A nanobody against a hotdog fold thioesterase

How does a binder grip a surface that is greasy in the middle and charged at the edges? On this hotdog fold thioesterase from Natronoglycomyces albus, helices and strands form a largely nonpolar patch bordered by lysine, aspartate and exposed backbone. Covering the patch calls for hydrophobic side chains, while any polar group buried along the way needs a partner.

The target sequence: MSAGALGKWMGIDAIRADSTGSEARMPVEGNTQPYGLLHGGATAALCETVGSVSAMLHAGPGKIAVGVDLNITHHRPVMDGYIVAKATAAHLGRTSAVYEIVVTTEEEGKRVATARLSCTIMPDPTA

The starting nanobody: QVQLVESGGGPVEAGGSLRLSCAASGRNIDLYILAWFRQAPGKEREFLSVLILRSGRASIADSVKGRFTMSRDPAKITVYLQMNGLKPEDTAVYYCAAGSIFYYGREPTDEDVDDWGQGTQVTVSS

Here is the predicted structure of the unmutated complex.
């Protein structure tokens, strides 16, 4: 599945992208569950996006990174504004990469979610 | 938002070569992927190649692999499409396109593109 269409529908804006970590913001508007709160699945998709970009950058030429596991704990409901996800590398290996992700509200910096993404690094099948 | 200006198109004989250029400008430009697409008369827009500005990593569509290559000049934030062995069926308007690095993929679609250039015409005569 291409991350492009989903990320665009969700309004994900890149802030920073490096192999050691990435940051992005996403609006609550357009990503709500039936009661008007930010959907937990949208937060999870944001986490996977910021972690996966950093993993791709770590993998480098001739290789790709593929997400294996995403663990997320939701701490706080959000009704409006933006959330910010910040991925930070926990392990950067030859065949695996792991990122810890903290999600906060943009305006007040309150913790919304905590996540960890694990990726496998493998040869690029199109190389 | 990224501004894209293509150049280098024009007429060429079959078997010849052309090098297309796309000058990109905008805020946080290295957080973007750049791509080449083309649209032949009466056909849908076709993906050709993509390059991640931050790393210089490029990917080429199977239909033109071996004939086309994509590269960059990071000093000017310019990407190139080198086209060799041109055929009449390569006649098309060629577009430079930009999308967020977070919407990356081996083959971006029209939906992944945030900004398009105006296009440059390539005409290959037999």
């Amino acid at each position: 599945m291409s991350a492009g269409a989903l990320g665009k529908w969700m309004g994900i804006d890149a802030i920073r992208a490096d192999s050691t970590g990435s940051e992005a913001r996403m609006p609550v508007e357009g990503n709500t569950q039936p009661y008007g709160l930010l959907h937990g699945g949208a937060t999870a998709a944001l986490c996977e996006t910021v972690g996966s970009v950093s993993a791709m950058l770590h993998a480098g030429p001739g290789k790709i990174a593929v997400g294996v596991d995403l663990n997320i704990t939701h701490h706080r409901p959000v009704m409006d504004g933006y959330i910010v996800a910040k991925a930070t590398a926990a392990h950067l290996g030859r065949t695996s990469a792991v990122y810890e992700i903290v999600v906060t509200t943009e305006e007040e910096g309150k913790r919304v979610a905590t996540a960890r993404l694990s990726c496998t690094i493998m040869p690029d099948p199109t190389a | 938002q990224v501004q894209l200006v293509e150049s280098g198109g024009g007429p060429v004989e079959a078997g010849g070569s052309l090098r297309l250029s796309c000058a990109a400008s905008g805020r946080n430009i290295d957080l973007y992927i750049l791509a080449w697409f083309r649209q032949a008369p009466g056909k849908e827009r076709e993906f050709l190649s993509v390059l991640i500005l931050r790393s210089g990593r490029a990917s080429i569509a199977d239909s033109v692999k071996g004939r086309f290559t994509m590269s960059r000049d990071p000093a000017k934030i310019t990407v190139y499409l080198q086209m060799n062995g041109l055929k009449p069926e390569d006649t098309a308007v060629y577009y430079c396109a930009a999308g967020s690095i977070f919407y990356y993929g081996r083959e971006p679609t029209d939906e992944d593109v945030d900004d398009w250039g105006q296009g440059t015409q390539v005409t290959v005569s037999s």

Residues are numbered sequentially along each chain, without an antibody numbering scheme. Every structure and binding outcome here is predicted, and none is measured.

At the start, the binder's CDR3 sets I101, F102 and Y103 against the target's helices and neighboring strands, with CDR1 and CDR2 alongside. Each variant is built from the best so far, the working design, and compared with it.

1. We begin with S55→N in CDR2 and D112→A in CDR3, and the modelled interaction gets stronger. Serine had no steady contact, whereas asparagine rests on the target's L57. Alanine gives up the aspartate's hydrogen bond to the backbone of target A5 and only grazes A5 and K8. The added packing may outweigh that loss, but the changes cannot be judged separately. Both enter the working design.

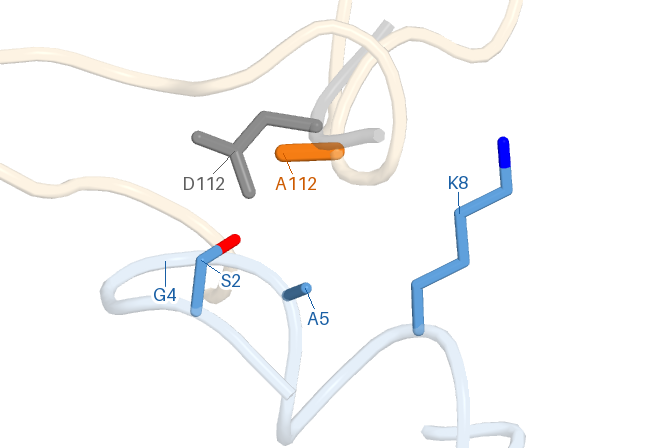
D112→A near target A5 and K8, with the old side chain gray, the new one orange and target residues blue. Only one of the repeated predictions is pictured each time, with dashes for its possible hydrogen bonds; the text counts only contacts that most of the models share.

2. With R57→G in CDR2, predicted affinity rises. Arginine made a salt bridge to target D124 and hydrogen bonds to the backbone of G60 and K63; glycine merely brushes P61. The lost contacts do not explain a gain. Perhaps holding a long, charged side chain there costs more than it returns. We keep the glycine.

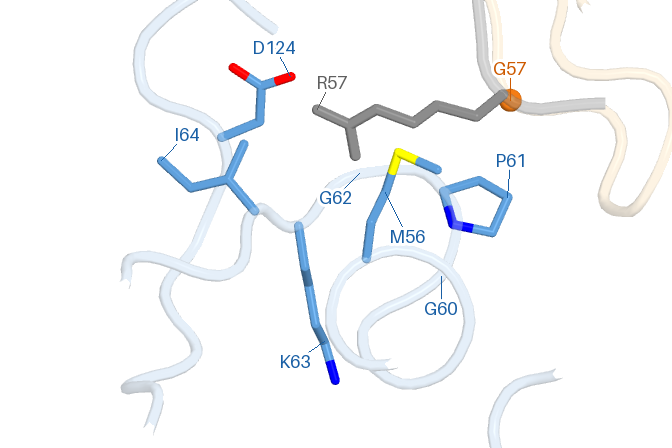
R57→G beside target G60, P61, K63 and D124.

3. L31→I in CDR1 is disfavored by the calculation. Leucine lies along the target strand from A14 through A17, while isoleucine keeps A14 and R16 but loses I15 and A17. Branching closer to the backbone seems to fit this strand less well. Leucine stays.

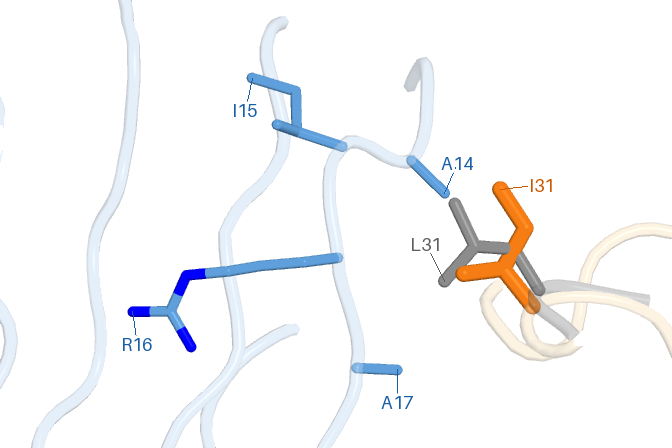
L31→I against target A14, I15, R16 and A17.

4. When Y104→A and E111→K are made together in CDR3, the modelled interaction gets much weaker. Tyrosine only skimmed target G4 here, and alanine touches M56. The backbone hydrogen bond from E111 to target K8 disappears, as does the salt bridge from binder R54 to target D18. A lysine near K8 could be repelled, though losing the aromatic ring may also matter. Neither change is kept.

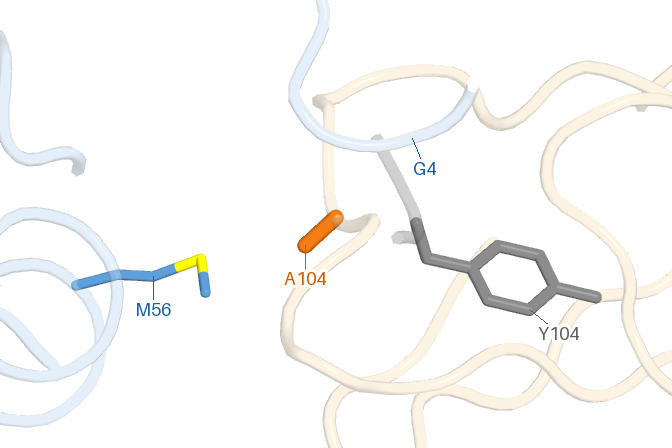
Y104→A with target G4 and M56.

5. Next come S100→D and F102→Y in CDR3, and predicted affinity falls steeply. Serine had little contact with target A14, but phenylalanine nestled among I12, A14, S22, A24, T49, V50 and V53. The variant cannot be placed reliably, so its contacts are unknown. Burying either a hydroxyl or a carboxylate could be costly in such nonpolar surroundings. The working design stands.

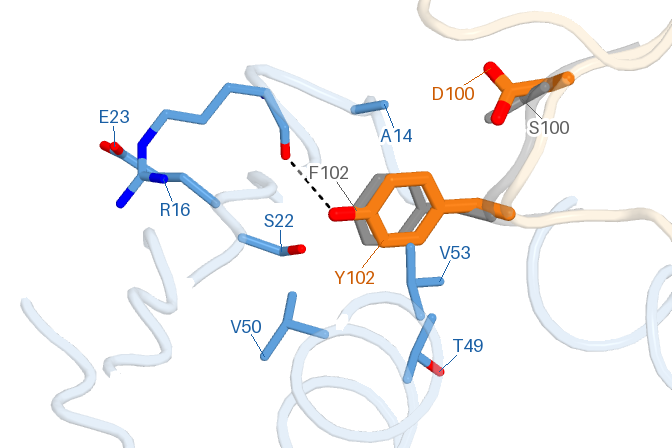
F102→Y and S100→D with target A14, S22, T49, V50 and V53.

6. Y103→L in CDR3 weakens the modelled interaction. Tyrosine lay against target G4, G7, K8 and I12, with a main-chain hydrogen bond to G4 and another bond to the backbone of I12. Leucine retains only the packing on G7 and K8. A flat ring with a polar tip appears to suit this stretch better, and tyrosine remains.

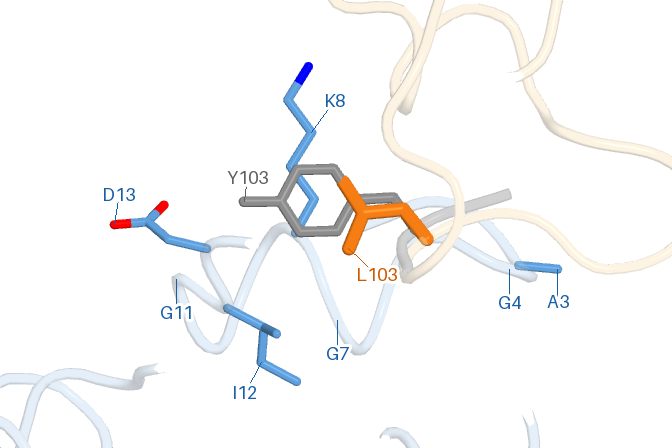
Y103→L near target G4, G7, K8 and I12.

7. Reversing a CDR3 charge with R106→E lowers predicted affinity. Arginine formed a salt bridge with target D124 and a hydrogen bond to T126, while glutamate finds no lasting partner. The acidic end of the target chain plausibly prefers a positive neighbor, so we retain arginine.

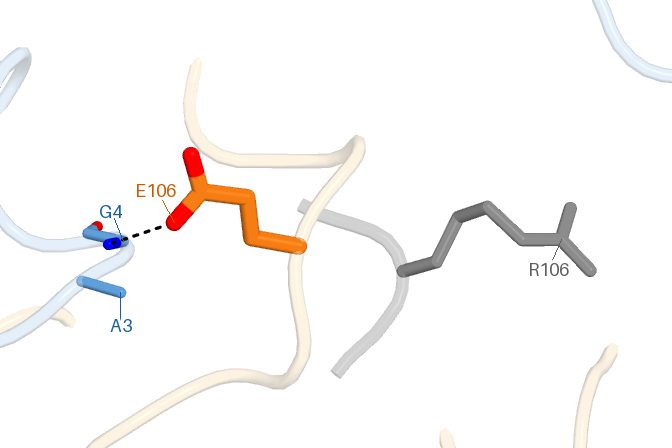
R106→E with target A3 and G4, the old binder laid onto the new pose.

8. After R54→S in CDR2, predicted affinity is about unchanged. Arginine bonded to the backbone of target A17, paired with D18 and leaned on L57; serine keeps only a faint touch on L57. Arginine's contacts apparently bring little net benefit. Serine is not adopted.

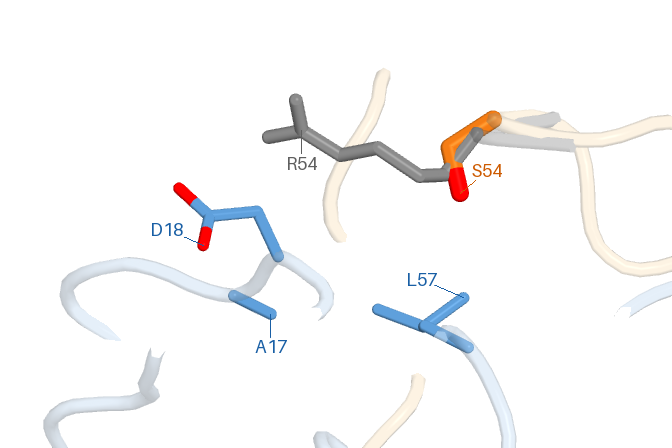
R54→S facing target A17, D18 and L57.

9. At the same position, R54→K is favored by the calculation. Lysine preserves the hydrogen bond to target A17, the salt bridge to D18 and the contact with L57, and also packs against D18. Its slimmer tip may deliver the charge with a better fit. Lysine joins the working design.

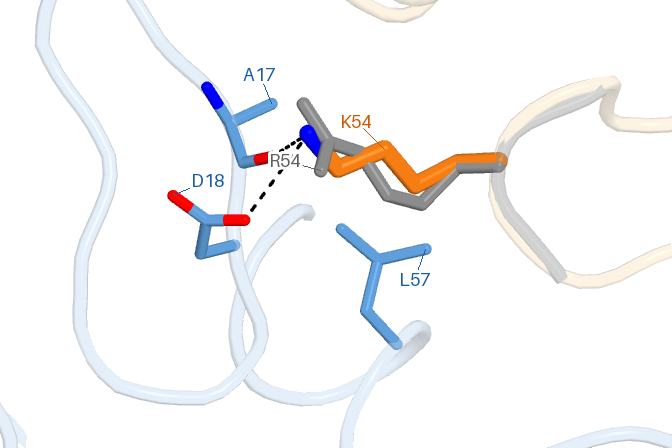
R54→K with target A17, D18 and L57.

10. With K54→V, the modelled interaction gets weaker. Valine still meets target L57 but offers no polar bond to A17 or D18. Together with the serine and arginine results, this suggests that reach and charge help when they come in lysine's shape. We stay with lysine.

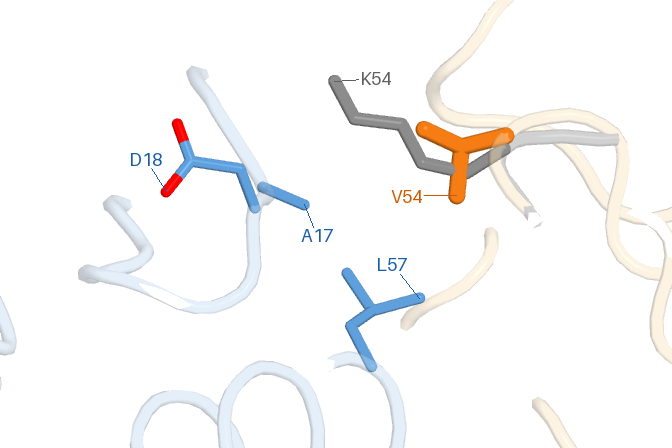
K54→V beside target A17, D18 and L57.

11. The pair G57→P in CDR2 and R106→I in CDR3 is strongly disfavored by the calculation. Proline packs on target M56, where glycine only brushed P61, and binder N55 leaves target L57. Isoleucine loses the arginine's bonds to D124 and T126. That echoes variant 7, although proline's rigid backbone may add a cost of its own. Both are dropped.

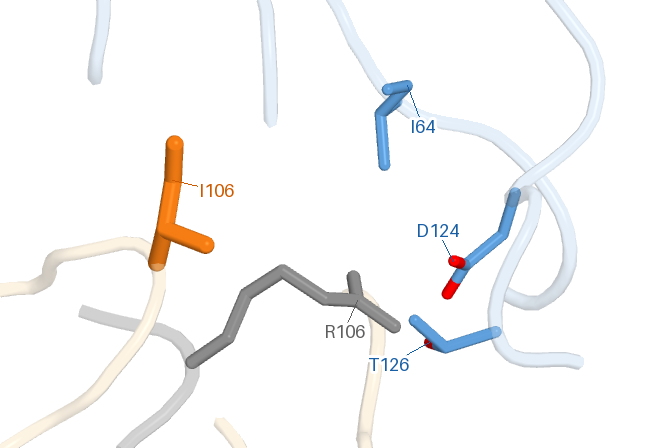
R106→I near target I64, D124 and T126.

12. Combining N55→D in CDR2 with G105→S in CDR3 raises predicted affinity. Asparagine touched target L57 and P61, and aspartate keeps only P61. Position 105 has no steady contact either way, while binder K54 gains packing on target A17. These contacts leave the gain largely unexplained; a shift in loop shape is possible. Both changes go forward.

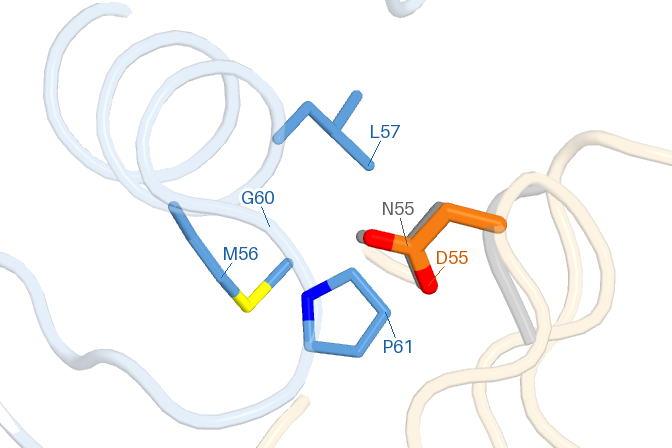
N55→D with target L57 and P61.

13. For Y103→F with Y104→R in CDR3, predicted affinity falls. Phenylalanine packs on target G4, G7, K8 and I12 and bonds to G4 through its main chain, but loses tyrosine's hydrogen bond to I12. Arginine rests on M56, as Y104 did, and binder F102 loses target I12. The missing hydroxyl or the new charge could be responsible. Both tyrosines stay.

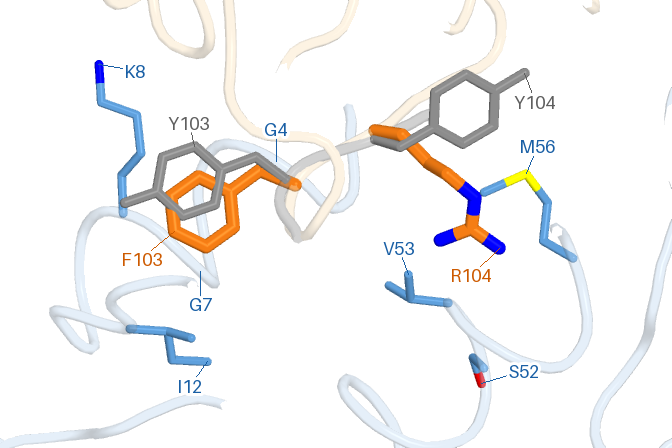
Y103→F and Y104→R with target G4, G7, K8, I12 and M56.

14. I101→R in CDR3 makes the modelled interaction far weaker. Isoleucine sat on the target's V53, M56 and L57, and with arginine no dependable arrangement emerges. This hydrophobic helix face probably cannot compensate a charge stripped of water. Isoleucine is retained.

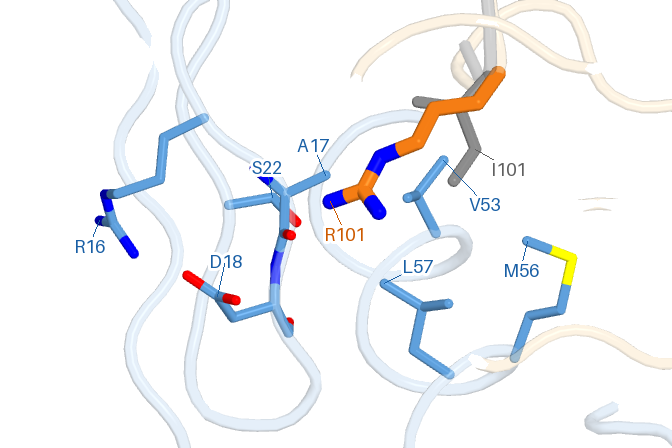
I101→R near target V53, M56 and L57, the variant laid onto the earlier design's pose.

15. With F102→W and Y103→N in CDR3, predicted affinity drops sharply. Tryptophan reaches most of phenylalanine's partners but loses target S22. Asparagine touches only G4, giving up the packing on G7 and K8 and the bond to I12. The lost tyrosine contacts are a likely cost, and the larger ring may also fit poorly. Neither change is carried forward.

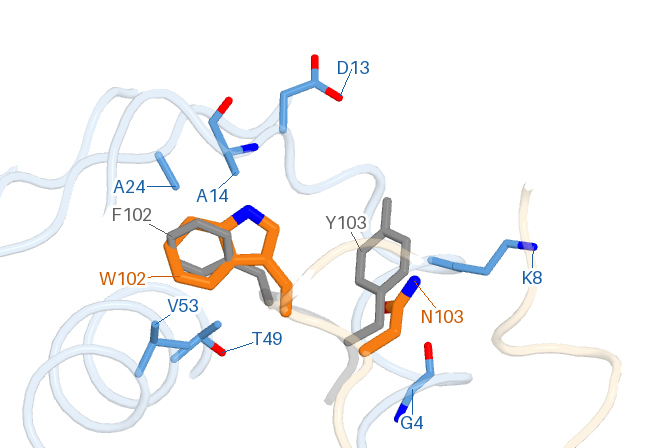
F102→W and Y103→N among target G4, K8, A14, A24, T49 and V53.

16. The calculation disfavors Y103→R together with S105→Y in CDR3. Arginine reproduces tyrosine's packing on target G7 and K8 and its bond to the I12 backbone, and the new tyrosine reaches G4, which serine did not. However, binder F102 loses target I12, and binder K54 loses its packing on A17. A positive charge beside K8, or added bulk at 105, may unsettle the fit. The working design is unchanged.

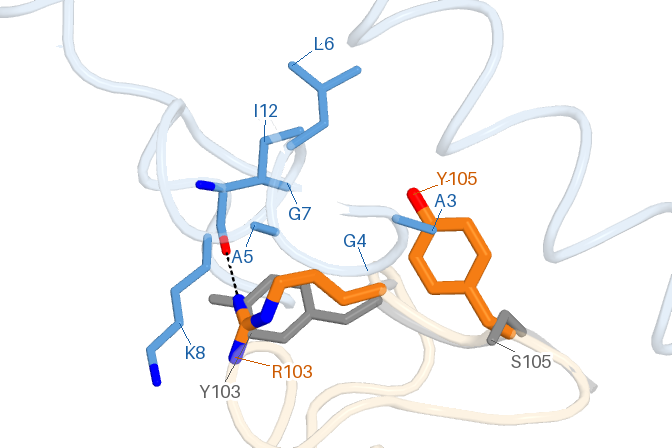
Y103→R and S105→Y near target G4, G7, K8 and I12.

The best design overall is variant 12, carrying R54→K, S55→D, R57→G, G105→S and D112→A. Its interface is modelled with confidence, and its predicted binding is much stronger than that of the starting nanobody.

Its sequence: QVQLVESGGGPVEAGGSLRLSCAASGRNIDLYILAWFRQAPGKEREFLSVLILKDGGASIADSVKGRFTMSRDPAKITVYLQMNGLKPEDTAVYYCAAGSIFYYSREPTDEAVDDWGQGTQVTVSS

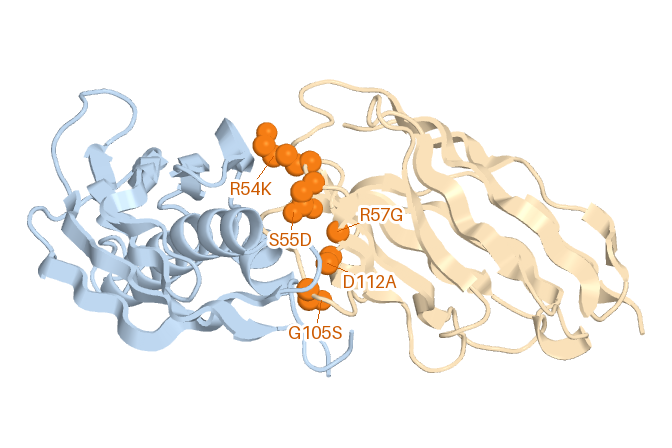
The final complex, with the target pale blue, the binder pale orange and side chains that differ from the start as orange spheres.

So what does this target want? At the center, the predictions favor nonpolar side chains: binder I101 on the target's V53, M56 and L57, and F102 between its helix and strands. They favor leucine at binder 31 along the target's A14 strand, and tyrosine at 103, packing on target G7 and K8 while bonding to the backbone of I12.

At the edges, they favor binder K54 against target D18 and binder R106 against target D124 and T126, with glycine preferred to arginine at binder 57. The binder's E111, V113 and D114 hold target K8 through backbone bonds and a salt bridge, though none is tested alone.

The calculations argue against a charge at binder 101, an acid at 106, isoleucine at 31 and valine at 54. On evidence from paired changes only, they also discourage a larger or more polar ring at 102 and positive charge near target K8.